# Refining a nanobody against a PucR helix-turn-helix protein

The target was a PucR C-terminal helix-turn-helix domain-containing protein from Eubacteriales.

Target sequence: MDKNLLHTGISFIENDLNISKTSSYLFLHRNTLIYRLEKIKEILGLDIKTFKDAFIFYISIKSYFISKP

Starting nanobody: QVQLQESGGGLEQAGDSLRLSCAASGLTSSITAAGWFRQAPGKEREFVAYINFIFDVTYYTNSVKGRFTISRDNAKNTVYLQMNSLKPEDTAVYYCARTSRWGLPAPEGHYDYWGQGTQVTVSS

Structure prediction before any mutation:
């Protein structure tokens, strides 16, 4: 998976699932952020605009990179 | 406790290049990303560049995109800002910063550690 996409998802979650705040902080147009969130949903089946899927995404991504040799 | 020290600032002519360095010391194991900010006289400090150590992604403010490059040397705990095609508008005090956040490059309030700043002056 594209590491830019992963970073975007983590940033969105760390900004309280706020589209406007996250797009501003990442220097992205709002539409680019929305596109990346849809790509995450297409690839992983997770709609991280919802708490349950955001939690799964956050834990899974952090666990993977922390455990990586 | 992390200490950051910038170096490499100076006086340059427009069109020249300059490389800034930011060495980190102390308890750096939780640091996941670094950024460069700058503050021109009479202006607010502004975001310049960001590098994330986990995802290896970079972001740049629009006015430096294509001219500045952020990079790191993990073995030396050092982050660099290569500044090419310098313009008088790049004149500022440049600050390096580090964070333990995994995302969020831009807001200065999200950075936990800051250097003291190094002056870059570009004459026309």
């Amino acid at each position: 998976m594209d590491k830019n996409l992963l970073h975007t998802g983590i940033s969105f979650i760390e900004n309280d699932l706020n589209i406007s705040k996250t797009s501003s902080y990442l220097f992205l147009h709002r539409n680019t952020l929305i596109y990346r969130l849809e790509k995450i949903k297409e690839i992983l089946g997770l709609d991280i605009k919802t708490f349950k899927d955001a939690f799964i995404f956050y834990i899974s991504i952090k666990s993977y990179f922390i455990s990586k040799p | 406790q992390v200490q950051l020290q910038e170096s490499g600032g100076g006086l340059e002519q427009a069109g020249d290049s300059l490389r800034l360095s930011c060495a980190a010391s102390g308890l750096t194991s939780s640091i996941t990303a670094a950024g460069w900010f700058r503050q021109a006289p009479g202006k607010e400090r502004e975001f310049v560049a960001y590098i994330n150590f986990i995802f290896d992604v970079t972001y740049y403010t629009n006015s430096v995109k294509g001219r500045f490059t952020i990079s790191r040397d993990n073995a030396k705990n050092t982050v660099y800002l290569q500044m090419n095609s310098l313009k008088p508008e790049d004149t500022a005090v440049y600050y390096c910063a580090r964070t333990s956040r995994w995302g969020l490059p831009a807001p200065e309030g999200h950075y936990d550690y800051w250097g003291q700043g190094t002056q870059v002056t570009v004459s026309s």

The site was mostly helical. It included a largely polar stretch of the target from Lys3 to Asn15, a hydrophobic patch at Tyr25, Leu26 and the loop residue Phe27, and another around Ile61, Phe65 and Ile66. The nanobody met it mainly through its CDR2 and CDR3 loops.

All structures and effects on binding here were computed by a structure prediction model, not measured. Numbering is sequential along each chain and follows no antibody scheme. Each round made a change to the best binder so far, the incumbent.

## Round 1: position 59

Tyrosine 59, which lay against the target's His7 and Leu26, was changed to isoleucine. Once this change was introduced, the nanobody became a tighter binder in the prediction, and the variant became the incumbent. Ile59 kept Leu26 and gave up His7, suggesting that a smaller side chain fitted this spot more comfortably.

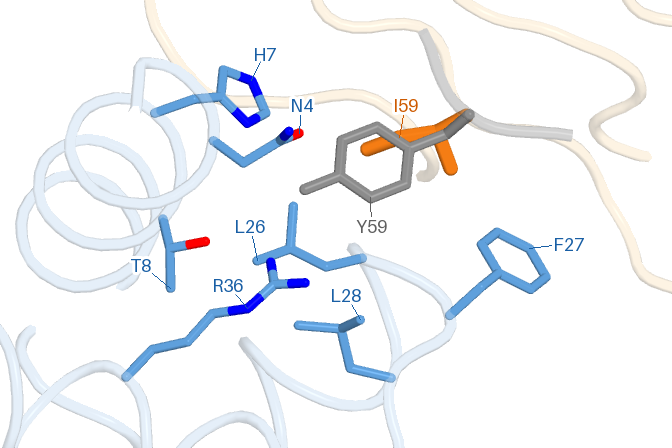
Tyrosine 59 (gray) to isoleucine (orange), with target residues including His7, Leu26 and Phe27 in blue. The close-ups each come from a single predicted structure, whose polar contacts are dashed; the text follows the consensus of the predictions, so the two can differ.

## Round 2: position 52

Asparagine 52, resting on the target's His7, was changed to methionine. The model reported greatly impaired binding, and the incumbent stayed. The variant could not be placed reliably on the target. Perhaps the space beside His7 suited a short polar amide better than a long hydrophobic chain.

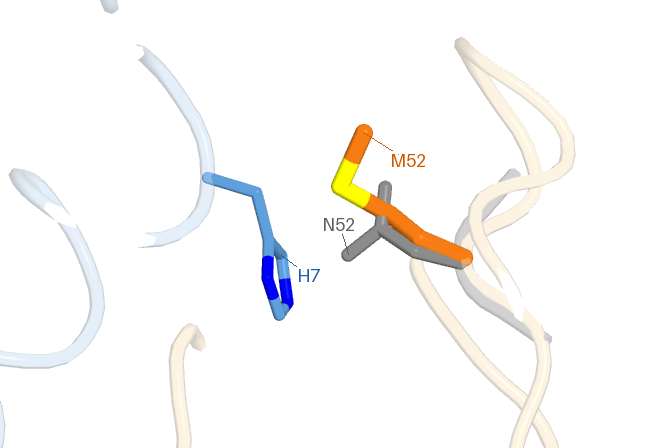
Asparagine 52 to methionine, overlaid on the earlier design's pose beside target His7.

## Round 3: position 101

Arginine 101 in CDR3, which only grazed the target's Glu14, was changed to glutamate. Carrying this change, the binder was about level with the incumbent in predicted binding, and arginine was retained. Glu101 put a like charge near Glu14, and the binder's Leu104 and Pro105 lost touch with target Tyr25. These contacts did not explain why there was no clear penalty.

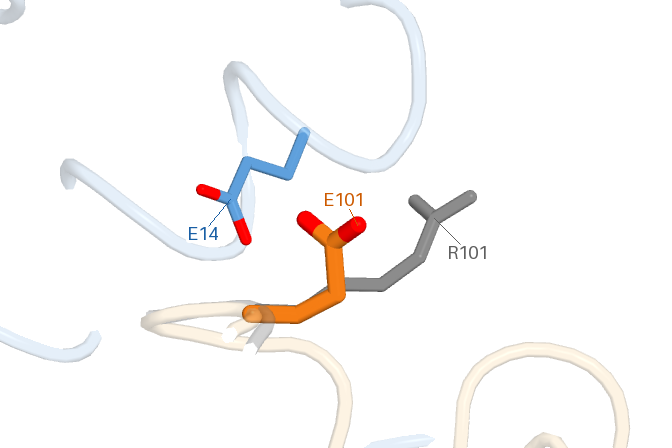
Arginine 101 to glutamate, with target Glu14.

## Round 4: position 102

Tryptophan 102 was changed to tyrosine. It had covered the target's Lys62, Phe65 and Ile66 and made a backbone hydrogen bond to Glu14. Following the change, the modelled complex was far less stable, so tryptophan stayed. No dependable binding arrangement emerged, possibly because the smaller, more polar ring could not cover that patch.

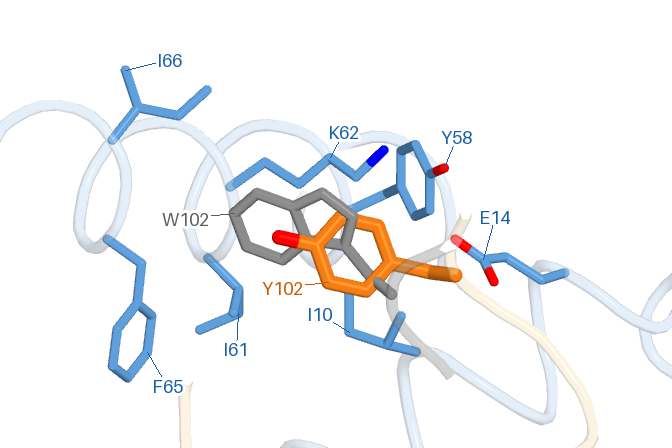
Tryptophan 102 to tyrosine, overlaid on the earlier pose with target Glu14, Lys62, Phe65 and Ile66.

## Round 5: position 103

Glycine 103, whose backbone hydrogen-bonded to the target's Glu14, was changed to aspartate. When aspartate was introduced, the predicted complex was much weaker, and the change was dropped. The binder's placement became uncertain. Adding a side chain may have crowded the loop, with repulsion from Glu14 a possible further cost.

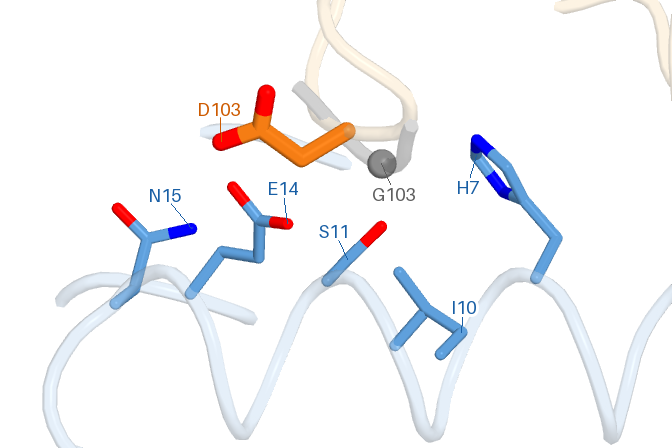
Glycine 103 to aspartate, with target Ile10, Ser11 and Glu14.

## Round 6: position 54

Isoleucine 54, in contact with the target's Phe65, was changed to leucine. Set against the incumbent, the variant was far inferior in computed binding and was discarded. Leu54 still reached Phe65, but the binder's Phe55 lost target Ile10, and its Leu104 and Pro105 lost target Tyr25. Moving the side chain's branch point apparently shifted how the whole binder sat.

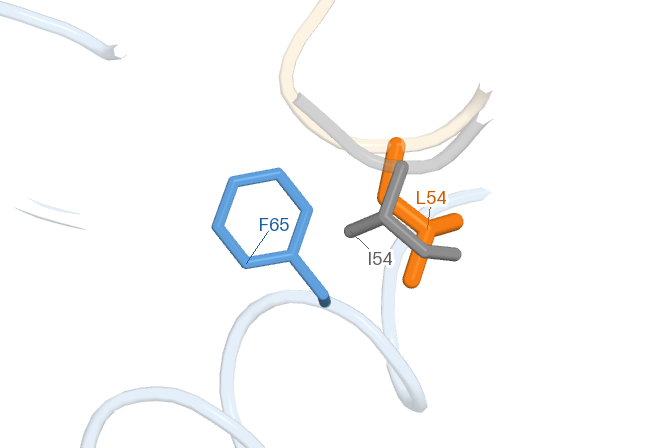
Isoleucine 54 to leucine, with target Phe65.

## Round 7: position 104

Leucine 104, which leaned on the target's Asn15 and Tyr25, was changed to alanine. With alanine in place, the nanobody was predicted to bind more tightly, and this design took over as incumbent. Ala104 made a backbone hydrogen bond to target Ser11, a bond also seen in the starting design. Trimming the side chain probably let the loop settle against the helix.

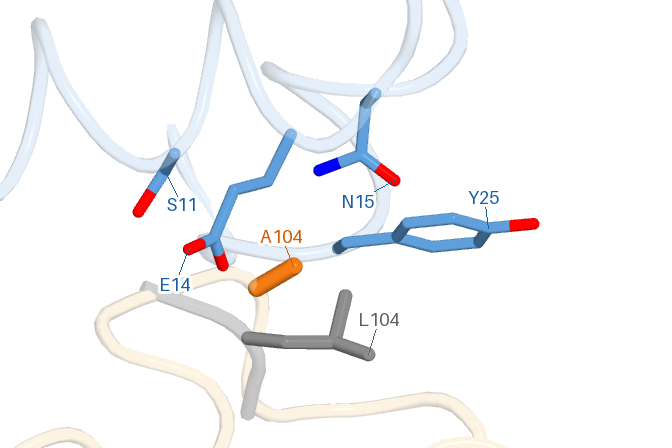
Leucine 104 to alanine, with target Ser11, Glu14, Asn15 and Tyr25.

## Round 8: position 57

Valine 57 in CDR2, nestled against the target's Asn4 and His7, was changed to alanine. The model indicated severely impaired binding, so valine remained. Ala57 touched His7 but no longer Asn4, suggesting that valine's extra methyl groups had filled useful space.

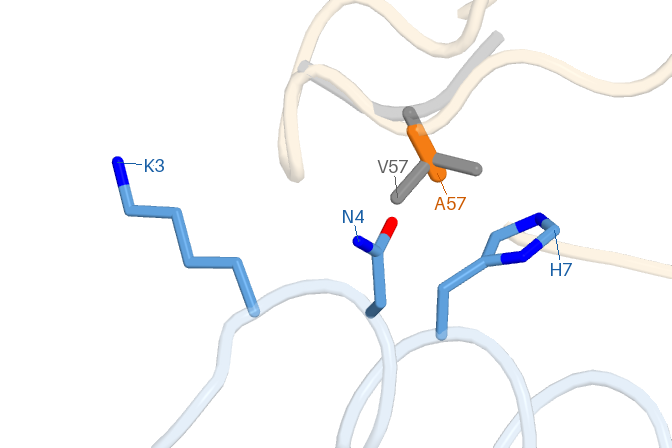
Valine 57 to alanine, with target Lys3, Asn4 and His7.

## Round 9: position 103

Glycine 103, with its backbone bond to target Glu14, was changed to glutamine. Carrying glutamine, the binder fell far below the incumbent in predicted binding and was set aside. Gln103 lay against Glu14 without that bond. The binder also lost the backbone bonds from Trp102 to target Glu14 and from Ala104 to target Ser11, along with Phe55's contact with target Ile10. Even an uncharged side chain seemed to pry the loop away.

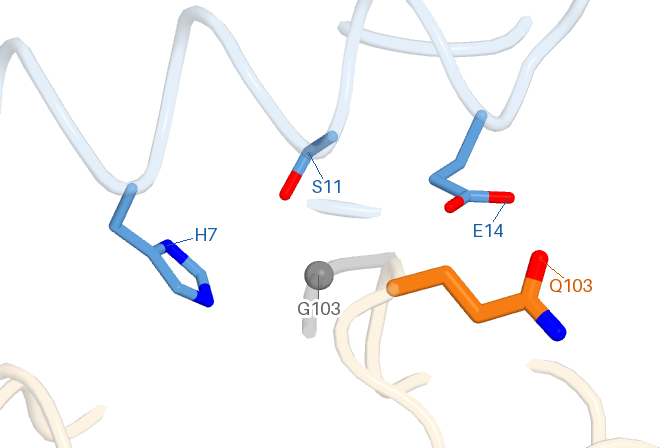
Glycine 103 to glutamine, with target His7, Ser11 and Glu14.

## Round 10: position 106

Alanine 106, tucked against the target's Tyr25 and Phe27, was changed to phenylalanine. Afterward, the complex was computed to be much less stable, and alanine was kept. The model found no convincing way to seat the variant. There was probably too little room for another ring between the loop and these aromatic residues.

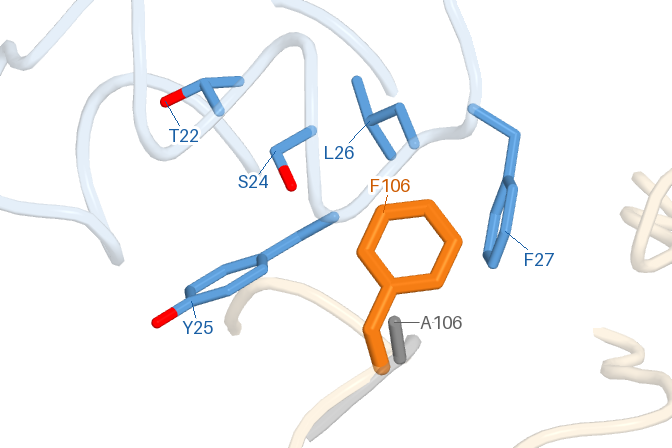
Alanine 106 to phenylalanine, overlaid on the earlier pose with target Tyr25, Leu26 and Phe27.

## Round 11: position 107

Proline 107, which sat against the target's Tyr25, was changed to valine. When valine went in, the modelled complex was weaker, and the incumbent held. Val107 still touched Tyr25, so the contacts alone did not explain the decline. Proline's rigid ring may have helped shape the loop.

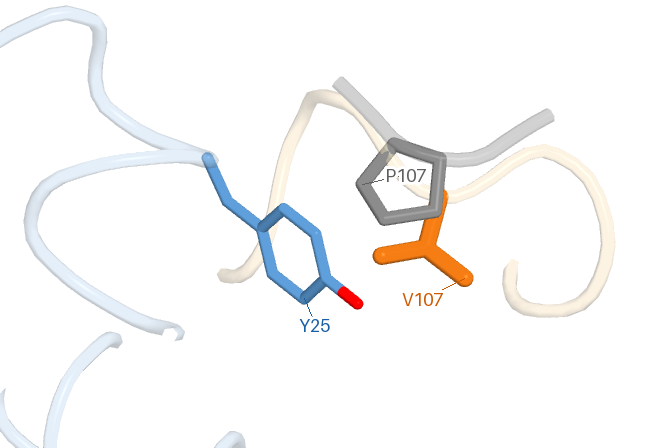
Proline 107 to valine, with target Tyr25.

## Round 12: position 110

Histidine 110, another CDR3 residue touching the target's Tyr25, was changed to aspartate. Compared with the incumbent, the variant showed superior predicted binding and replaced it. Asp110 made no persistent contact with the target, leaving the gain without a direct explanation. An effect on the loop's conformation was one possibility.

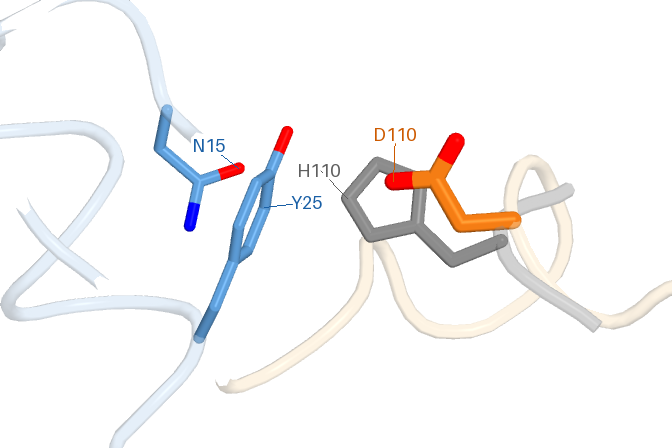
Histidine 110 to aspartate, with target Asn15 and Tyr25.

## Round 13: position 103

Glycine 103, still bonded through its backbone to target Glu14, was changed to valine. Once valine was introduced, the nanobody became a far weaker binder in the model, so glycine stayed. Val103 touched the target's Ile10, Ser11 and Glu14 but lacked the backbone bond. The binder's Phe55 lost Ile10, and its Arg101 lost both packing against Glu14 and a hydrogen bond to that residue's backbone. The added bulk seemed to displace more valuable interactions.

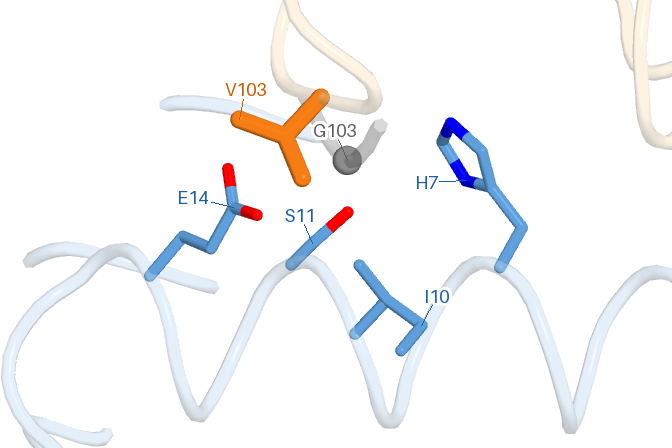
Glycine 103 to valine, with target His7, Ile10, Ser11 and Glu14.

## Round 14: position 101

Arginine 101 was changed to tyrosine. In this incumbent, the arginine lay against target Glu14, formed a salt bridge with it, and hydrogen-bonded to its backbone and to target Asn15. The prediction was impaired binding, and arginine remained. Tyr101 preserved only the packing. The polar bonds probably mattered by this stage, whereas arginine had hardly engaged the target when glutamate was tolerated in round 3.

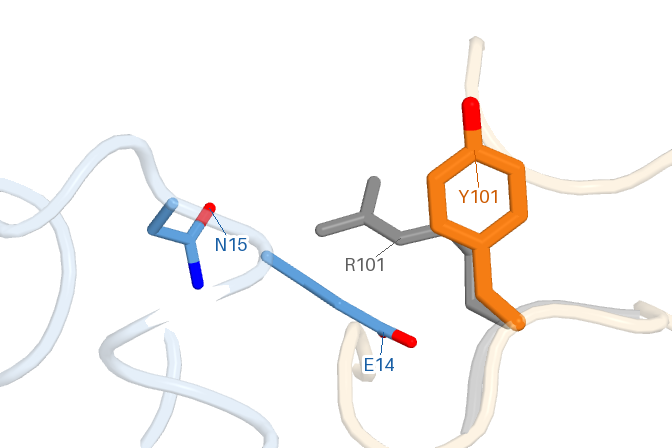
Arginine 101 to tyrosine, with target Glu14 and Asn15.

## Round 15: position 107

Proline 107, still against the target's Tyr25, was changed to phenylalanine. Carrying this change, the binder was expected to bind far less well than the incumbent, which stood. Phe107 merely brushed Tyr25, and the binder's Ala104 lost contact with target Tyr25 and Leu26. As with valine, losing proline may have loosened the loop, and the larger ring probably displaced it further.

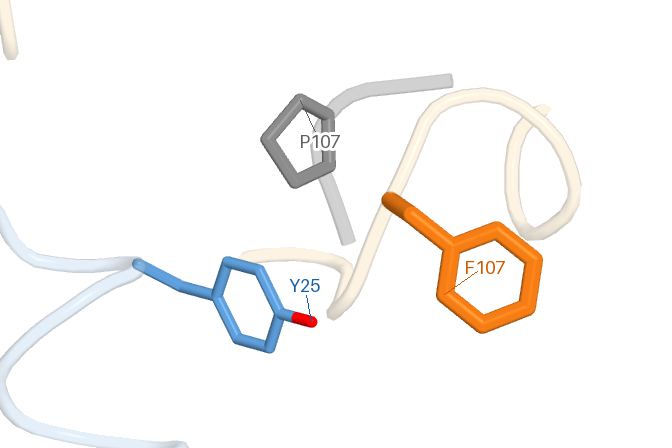
Proline 107 to phenylalanine, with target Tyr25.

## Round 16: position 59

Isoleucine 59, by now touching the target's Leu26 and Phe27, was changed to asparagine. Following the change, the predicted complex was about equally stable, and isoleucine was retained. Asn59 kept only Phe27. Together with round 1, this suggested that modest size mattered more here than hydrophobicity.

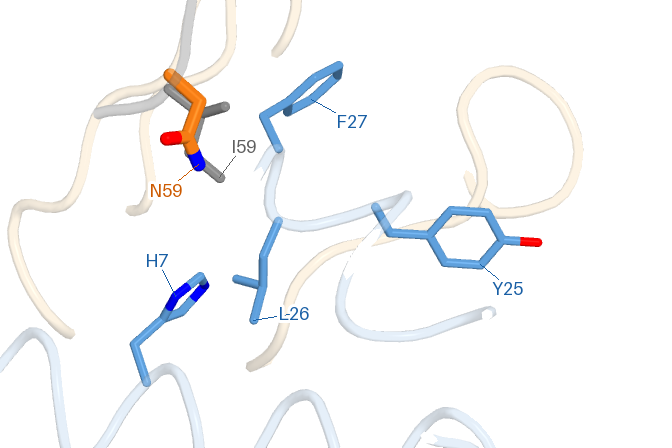
Isoleucine 59 to asparagine, with target His7, Tyr25, Leu26 and Phe27.

## Round 17: position 50

Tyrosine 50 in CDR2, which pressed against the target's His7 and hydrogen-bonded to it, was changed to phenylalanine. With phenylalanine introduced, the computed complex was much weaker, and tyrosine stayed. The variant's position on the target was unresolved. Since only a hydroxyl group had been removed, its bond to His7 was probably an important anchor.

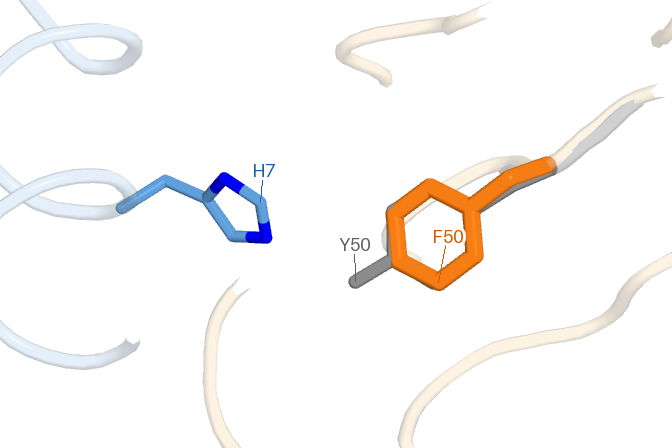
Tyrosine 50 to phenylalanine, overlaid on the earlier pose beside target His7.

## The final design and what the target favored

The best design combined tyrosine 59 to isoleucine, leucine 104 to alanine and histidine 110 to aspartate. Its predicted binding was far better than that of the starting nanobody, and its interface was modelled with confidence.

Final sequence: QVQLQESGGGLEQAGDSLRLSCAASGLTSSITAAGWFRQAPGKEREFVAYINFIFDVTIYTNSVKGRFTISRDNAKNTVYLQMNSLKPEDTAVYYCARTSRWGAPAPEGDYDYWGQGTQVTVSS

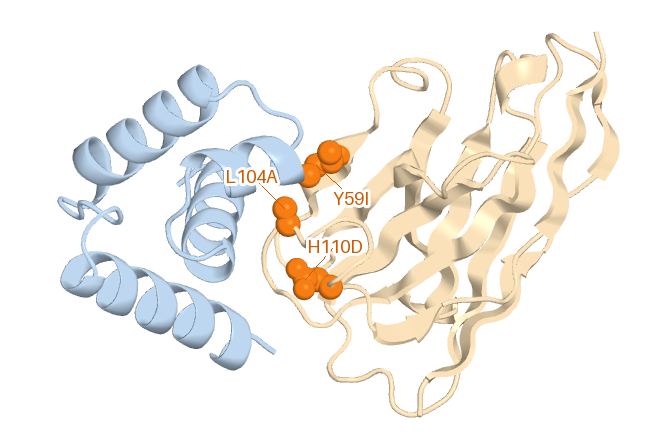
The whole final complex, with the target pale blue, the binder pale orange and the side chains that differ from the start as orange spheres.

In the binder's CDR2, the predictions favored a precise fit around target His7: a hydroxyl-bearing Tyr50, a short polar Asn52 and a space-filling Val57. Beside target Phe65, they preferred the binder's Ile54 to its isomer leucine. Position 59 accepted a medium-sized residue, whether polar or hydrophobic. The binder's Phe55 on the hydrophobic surface around target Ile10, Asp56 paired with target Lys3, and framework Phe47 against target Phe27 also formed part of the interface, but were never varied.

In CDR3, the predictions favored a broad aromatic Trp102, no side chain at Gly103 and a small Ala104, with backbone bonds to the target's Ser11, Glu14 and Asn15. Arg101 supplied a complementary charge once it engaged Glu14. Against target Tyr25, a small Ala106 and a rigid Pro107 were preferred, while Asp110 helped without a lasting contact.

The changes to avoid, by these predictions, were added bulk at binder positions 52, 103, 106 and 107, and trimming at positions 50, 57 and 102. Even conservative substitutions could be costly at this closely fitted site.